Shaping a nanobody against a Limnothrix hydrolase

The surface this nanobody covers is made of an N-terminal strand, two helical stretches and neighbouring loops, with hydrophobic side chains lying beside exposed backbone. It belongs to 1,4-dihydroxy-2-naphthoyl-CoA hydrolase from an unclassified Limnothrix.

Target sequence: MAFTYHRTVRFGETDAAGVMYFSRLLEWAHEVYETSLMASGVNAKHFFSRSQPWVMPIVETGAKFFQPMSCGDRLEIVMRVYAIQESEFRCEYEFFFEGSQRDFHTAQAFTRHVCIDQETRKRREIPPELAVWLKLFEEPQPQI

Starting nanobody: EVQLVESGGGLVQAGGSLRLSCVASGIDIGGYFMAWYRQPPGNERDWVATIVLGITEYADSVKGRFTVSRDNAKNTLYLQMNSLEPEDTATYYCWDMTHDIWGQGTLVTVSS

This is the structural model for those sequences.
């Protein structure tokens, strides 16, 4: 199911024109991702450490911006997870002003994550540490 | 203002039972992602259980012994803990993941 997260735009996240500095969108997306991992019992300190036999780099990301976001704006962020194949998943993020209709995004973002062996750097299957996370948040891929 | 207040902790003998409560104010918990975490003495917080809508998931260490539920009329999240073991000794925290808000915690001590 989709994960919903709320946050408020902080002054330090805006530029000289008083609107969100574009790179903050990906930081917010990753904050939502990290929070969702904790919902499944993943310890972020251990999960992102170099002590694991695998690493999970983000190999692709992108964003679209539809409306400016300013200091004090209250946001609703919706994350969806799609397992692409046994070694790879995609997180998609939709950003809304709190209380707005879901047809009116302020922004969209995505991240594509690939599981690789830390030593050999070859693709490997997503680790069992993510099994509960996928069970909670994975959605069927959209059919075209 | 959103607040979460845990209660129901205390001292219990191994094999016993406790029910923890988490009373929410400032939000309606019925539509949100809620969790229980626990922090054993001198250790990091560990995930216990998550409830969202009608879906529940549990850490392997508590499956079959603990049950998470909620009463939307009382705006309260519960953790029923049965067959308690000394390793269940911890401070138990309620977490609203949607707003990233934690309660203050309630201490559970399980004596052997």
């Amino acid at each position: 199911m989709a994960f919903t997260y709320h946050r408020t735009v902080r002054f330090g996240e805006t530029d000289a024109a008083g609107v969100m500095y574009f790179s903050r969108l990906l930081e917010w997306a990753h904050e939502v991702y990290e929070t969702s991992l904790m919902a499944s019992g993943v310890n972020a300190k251990h999960f992102f450490s170099r002590s694991q036999p695998w690493v999970m780099p983000i190999v692709e990301t992108g964003a679209k911006f539809f409306q400016p976001m300013s200091c004090g704006d209250r946001l609703e962020i919706v994350m969806r997870v799609y397992a692409i194949q046994e070694s790879e998943f995609r997180c998609e993020y939709e950003f809304f002003f709190e209380g707005s209709q879901r047809d009116f995004h302020t922004a969209q973002a995505f991240t594509r994550h690939v599981c690789i062996d830390q030593e050999t750097r070859k693709r490997r299957e997503i680790p069992p540490e993510l099994a509960v996370w996928l069970k909670l948040f994975e959605e069927p891929q959209p059919q075209i | 203002e959103v607040q979460l207040v845990e209660s129901g902790g205390g001292l219990v003998q191994a094999g016993g039972s406790l029910r923890l409560s988490c009373v929410a104010s400032g939000i309606d918990i019925g539509g949100y992602f809620m969790a229980w975490y626990r922090q054993p003495p001198g250790n990091e917080r560990d995930w216990v259980a998550t409830i969202v809508l009608g879906i529940t998931e549990y850490a392997d260490s508590v499956k079959g012994r603990f049950t998470v539920s909620r009463d939307n009329a009382k705006n309260t999240l519960y953790l029923q803990m049965n067959s308690l073991e000394p390793e269940d000794t911890a401070t138990y925290y309620c977490w609203d993941m949607t707003h990233d808000i934690w309660g203050q915690g309630t201490l559970v001590t399980v004596s052997s």

Every structure and binding outcome here comes from computation, and none from experiment. Numbering runs sequentially along each chain and follows no antibody scheme. Each design is built on, and compared with, the best so far, called the baseline.

1. What does Thr98Ser do in the binder's CDR3? Prediction: binding is improved. Threonine hydrogen-bonds to the backbone of target Thr4, pairs backbone to backbone with His6, and rests against that histidine. Serine keeps the bonds without the packing, while binder Phe33 gains contact with target Thr4, and binder Trp95 with target Ala39. Shedding a methyl group may let the loop settle better along the strand. Ser98 enters the baseline.

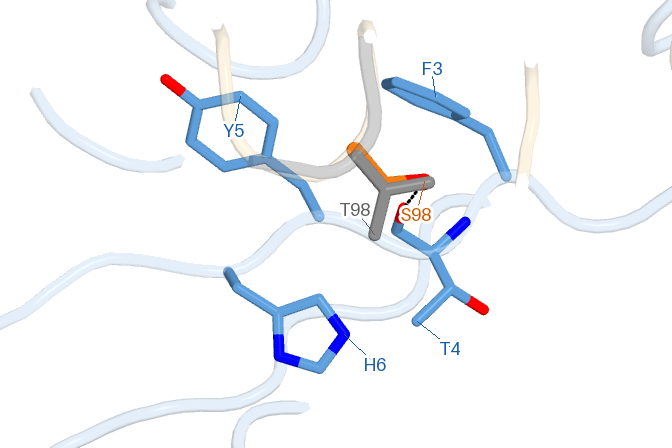
Thr98Ser beside target Thr4 and His6, with the old side chain gray, the new one orange and target residues blue. Throughout, dashed lines are the polar contacts of just the one model drawn; only those that persist from model to model count as bonds in the text.

2. Does removing a nearby charge with Asp100Asn matter? Prediction: binding is essentially unchanged. Aspartate only grazes target Tyr5, whereas asparagine lies against it. The contacts that binder Phe33 and Trp95 have just gained disappear, perhaps cancelling any benefit. Asp100 stays.

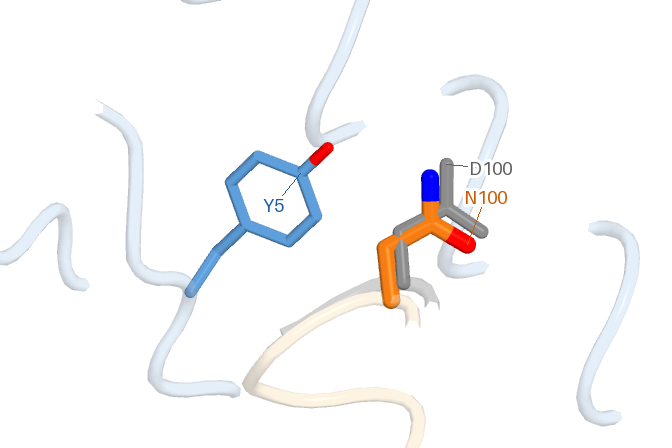
Asp100Asn beside target Tyr5.

3. What about Thr50Arg with Ile55Leu, both in CDR2? Prediction: affinity decreases sharply. In the baseline, Thr50 hydrogen-bonds to the backbone of target Ala39 and touches Leu136, while Ile55 skims target Met1 and Leu136. The variant cannot be placed reliably, so its contacts are unknown. Arginine may be too long for this spot, but the swaps cannot be judged separately.

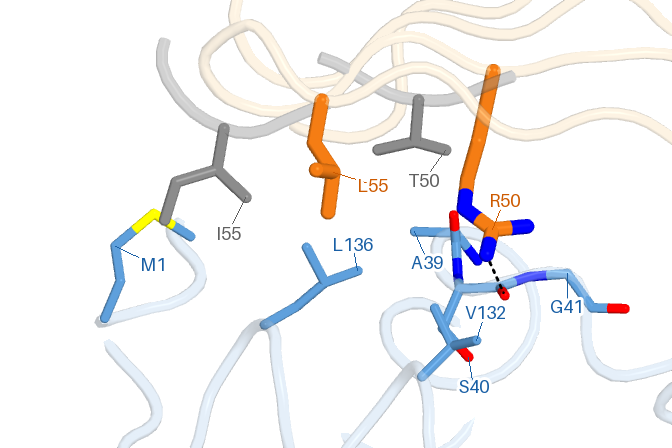
Thr50Arg and Ile55Leu with target Met1, Ala39 and Leu136.

4. Suppose CDR2 takes Glu57Gly instead? Prediction: binding is greatly reduced. Glutamate lies across target Val132, Lys135 and Leu136, whereas glycine hardly reaches Val132. Binder Glu44 also loses its hydrogen bond to target Asn43. A charged side chain has carbon atoms to pack with too, and removing it probably leaves this helix poorly covered.

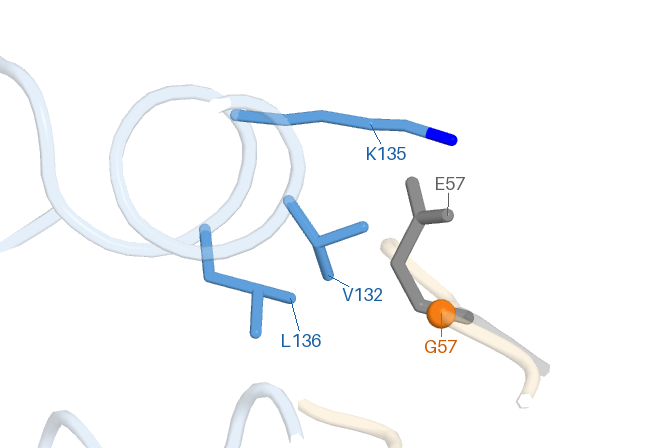
Glu57Gly facing target Val132, Lys135 and Leu136.

5. Back in CDR3, how does Ser98Asn fare? Prediction: a large decrease in affinity. The hydrogen bonds to target Thr4 and His6 persist, and binder Glu44 gains a salt bridge to target Lys45. However, binder Phe33 and Trp47 part from target Thr4 and Val132, respectively. The larger side chain may shift the binder, though these contacts hardly explain so large a loss.

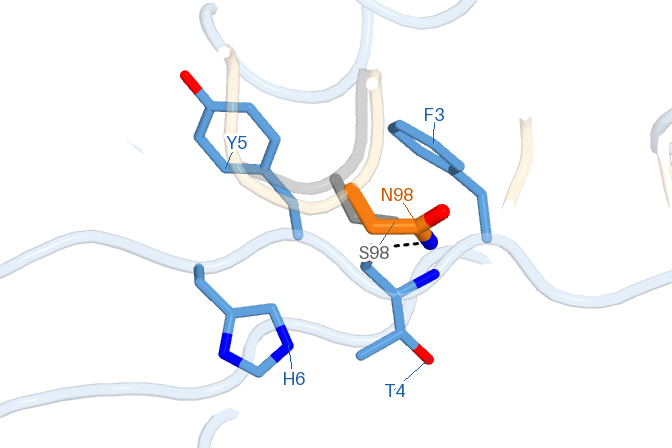
Ser98Asn along the target strand from Phe3 to His6.

6. What does a branched hydrophobic residue bring to CDR2 in Glu57Val? Prediction: binding is reduced. Valine still meets target Val132 and Leu136 but misses Lys135. Binder Trp47 loses its hydrogen bond to target Ala39, amid other gains and losses in packing. Retained hydrophobic contact may be why valine costs less than glycine.

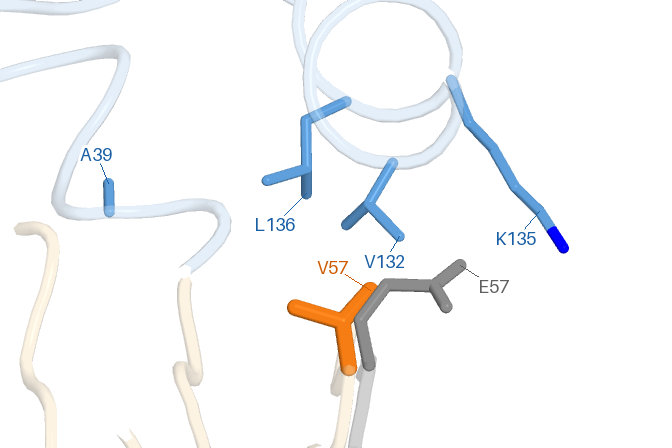
Glu57Val with target Ala39, Val132, Lys135 and Leu136.

7. And Ser98Arg in CDR3? Prediction: affinity decreases steeply. Serine's bonds to target Thr4 and His6 give way to a complex too uncertain to interpret. A long, charged side chain plausibly fits badly where the backbones run so close together.

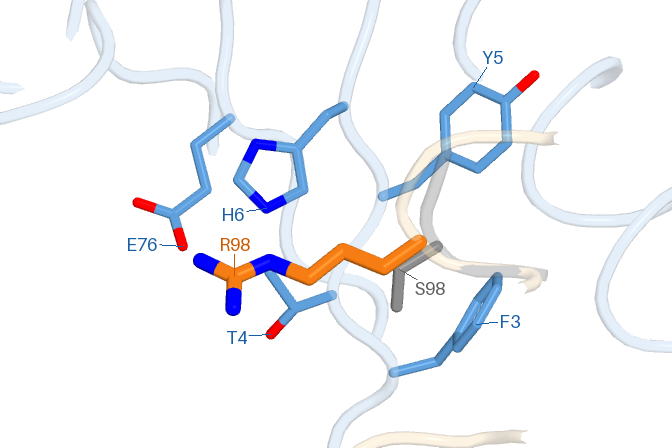
Ser98Arg laid onto the earlier design's pose, near target Phe3 to His6 and Glu76.

8. What follows from Ile55Val in CDR2 plus Trp95Tyr in CDR3? Prediction: binding is much reduced. Val55 sits more firmly against target Met1 than isoleucine does. Tryptophan, though, covers target Thr35, Met38 and Ala39, while tyrosine merely brushes Thr35 and Met38. Binder Glu44 and Trp47 also lose hydrogen bonds. The smaller ring is the likelier cause, although this design alone cannot show that.

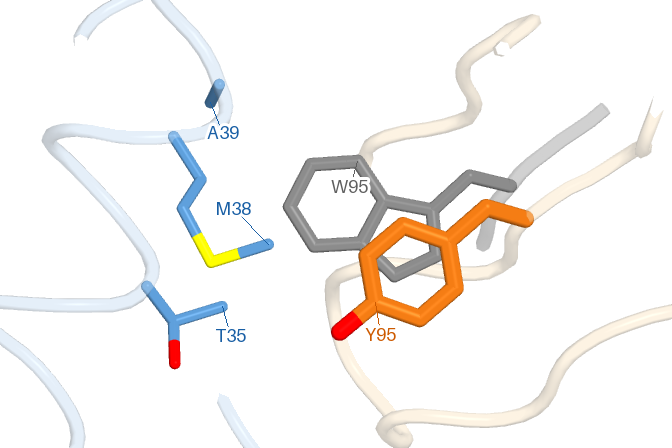
Trp95Tyr against target Thr35, Met38 and Ala39.

9. How does CDR3 respond to His99Asn? Prediction: affinity stays about level. Either side chain rests on target His6, suggesting that this contact does not require a ring. The baseline keeps His99.

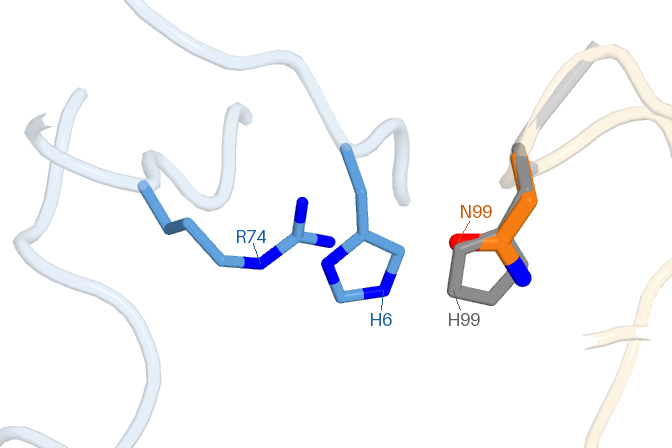
His99Asn with target His6 and Arg74.

10. What if Phe33Val in CDR1 accompanies Ile55Met in CDR2? Prediction: affinity decreases. Phenylalanine touches target Met1, Phe3 and Thr4; valine keeps only Phe3 and adds Phe137. Met55 turns a glancing contact with target Leu136 into packing. Among other shifts, binder Glu44 loses its bond to target Asn43. Lost aromatic bulk may be responsible, but neither swap is tested alone.

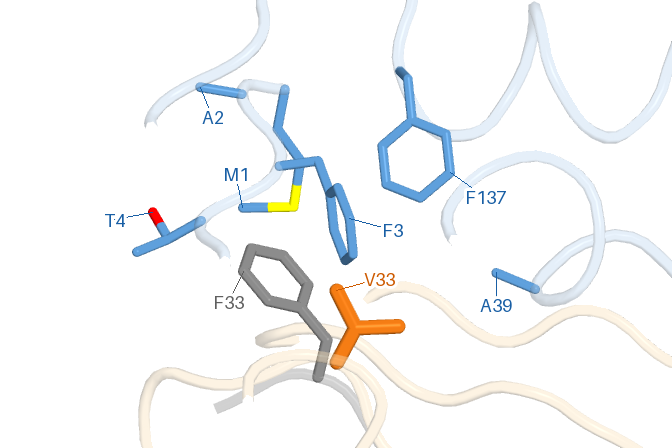
Phe33Val among target Met1, Phe3, Thr4 and Phe137.

11. What if Phe33Trp in CDR1 accompanies Met97Val in CDR3? Prediction: binding is greatly improved. Tryptophan keeps target Met1 and Phe3, gives up Thr4, reaches Leu136 and Phe137, and hydrogen-bonds to the backbone of Ala2. Val97 touches target Phe3 and Ala39 just as methionine does, while binder Trp47 leaves target Val132. The broad indole, with its hydrogen-bond donor, seems suited to bridging the N-terminus and helix, but the gain belongs to the pair. Both swaps join Ser98 in the baseline.

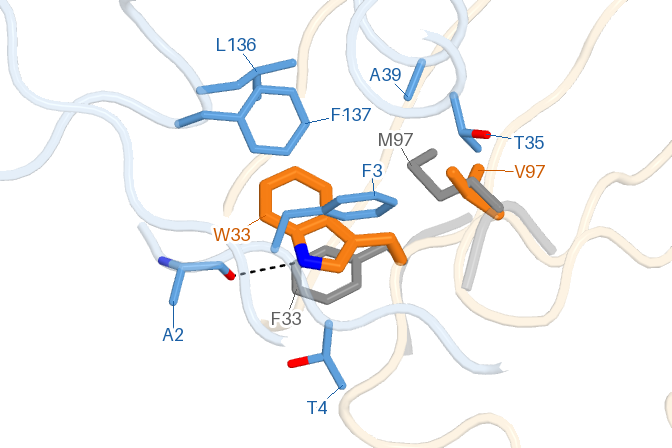
Phe33Trp and Met97Val with target Ala2, Phe3, Ala39, Leu136 and Phe137.

12. Where do Ser98Arg and Asp100Ile, both in CDR3, take this baseline? Prediction: binding is severely reduced. Beforehand, Ser98 bonds to the target strand and Asp100 now leans on target Tyr5; afterwards, no dependable arrangement emerges. Arginine has a similar effect alone in design 7, so it may be sufficient here, leaving isoleucine's role unknown.

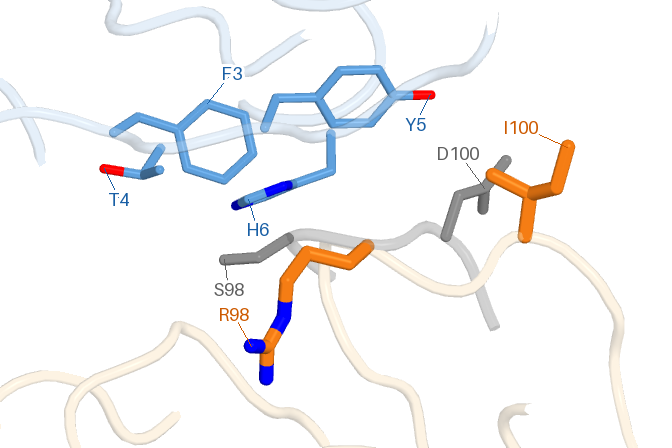
Ser98Arg and Asp100Ile laid onto the earlier design's pose, beside target Phe3 to His6.

13. What does Ile55Val do by itself in CDR2? Prediction: binding is practically unchanged. Light contact with target Met1 and Leu136 becomes closer packing against Met1. This points to Trp95Tyr as the harmful swap in design 8, although the baseline differs. Ile55 remains.

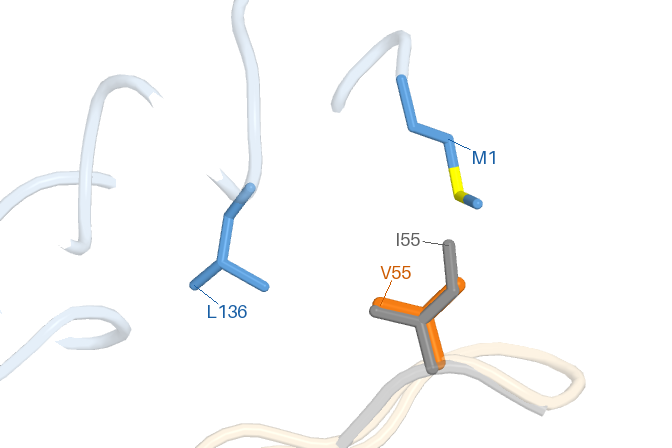
Ile55Val near target Met1 and Leu136.

14. How about Glu57Tyr in CDR2 with Ser98Asn in CDR3? Prediction: affinity decreases markedly. In this baseline Glu57 forms a salt bridge with target Lys135, which neutral tyrosine loses while still touching Val132 and Leu136. Asn98 keeps the strand bonds, but binder Trp33 and Trp47 lose theirs to target Ala2 and Ala39. Since asparagine alone is costly in design 5, tyrosine's share is uncertain.

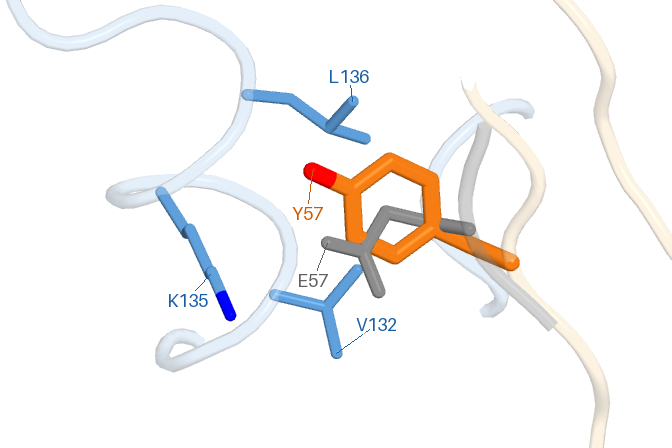
Glu57Tyr facing target Val132, Lys135 and Leu136.

15. What happens when CDR3 gains acidic residues through Trp95Glu and Ser98Asp? Prediction: a large reduction in binding. The original residues engage target Thr35, Met38 and Ala39 on the helix and Thr4 and His6 on the strand; the variant's placement is unreliable. Burying carboxylates against hydrophobic groups or backbone carbonyls is generally costly, so either swap could contribute.

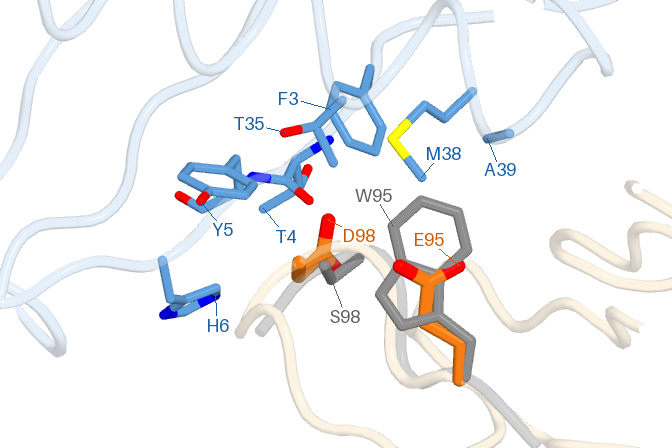
Trp95Glu and Ser98Asp laid onto the earlier design's pose, with target Thr4, His6, Thr35, Met38 and Ala39.

16. What comes of exchanging a methyl for a hydroxyl in CDR3, with Val97Thr? Prediction: affinity decreases. Threonine retains valine's contacts with target Phe3 and Ala39. Yet binder Trp47 and Trp95 stop packing against Ala39, and Trp47 loses its hydrogen bond there. A polar group probably suits this hydrophobic patch less well, even with a similar shape. Val97 stays.

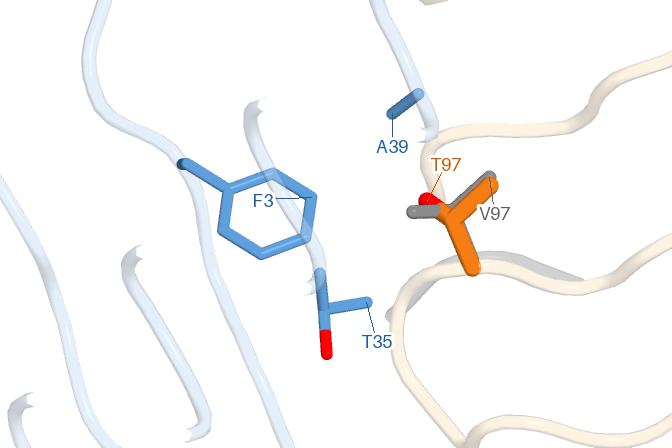
Val97Thr with target Phe3, Thr35 and Ala39.

The best overall is design 11, carrying Phe33Trp, Met97Val and Thr98Ser. Its predicted binding is greatly improved over the start, and its interface is modelled with confidence.

Final nanobody: EVQLVESGGGLVQAGGSLRLSCVASGIDIGGYWMAWYRQPPGNERDWVATIVLGITEYADSVKGRFTVSRDNAKNTLYLQMNSLEPEDTATYYCWDVSHDIWGQGTLVTVSS

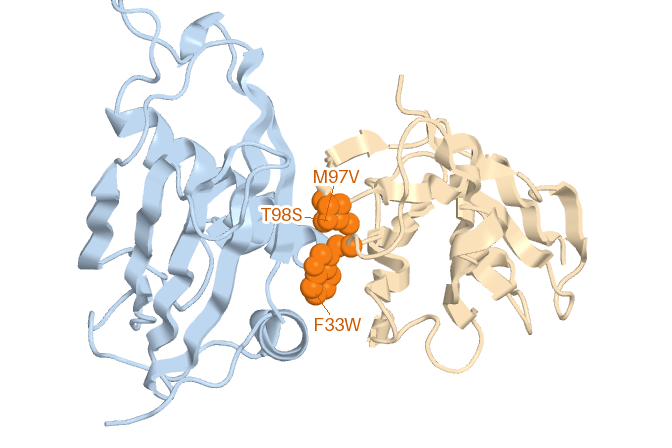
The whole final complex, with the target pale blue, the binder pale orange and the side chains from Phe33Trp, Met97Val and Thr98Ser as orange spheres.

So what does this target want from a binder? The predictions favor a hydrophobic centre: tryptophan at binder position 33, spanning target Phe3 and Phe137, together with nonpolar valine at binder position 97 and tryptophan at 95 over the helix around target Met38. Along the target strand they favor small, polar serine at binder position 98, and beside target Lys135 they favor glutamate at 57, which offers both packing and opposite charge. Binder Tyr37, Trp47 and Thr50 hydrogen-bond to the target backbone, and Glu44 to target Asn43, though none is varied alone.

Binder positions 55, 99 and 100 each tolerate a mild swap. The predictions argue against larger side chains at 98, glycine or valine at 57, and a hydroxyl at 97. Less certainly, because the swaps come in pairs, they also disfavor smaller residues at 33 or 95 and arginine at 50.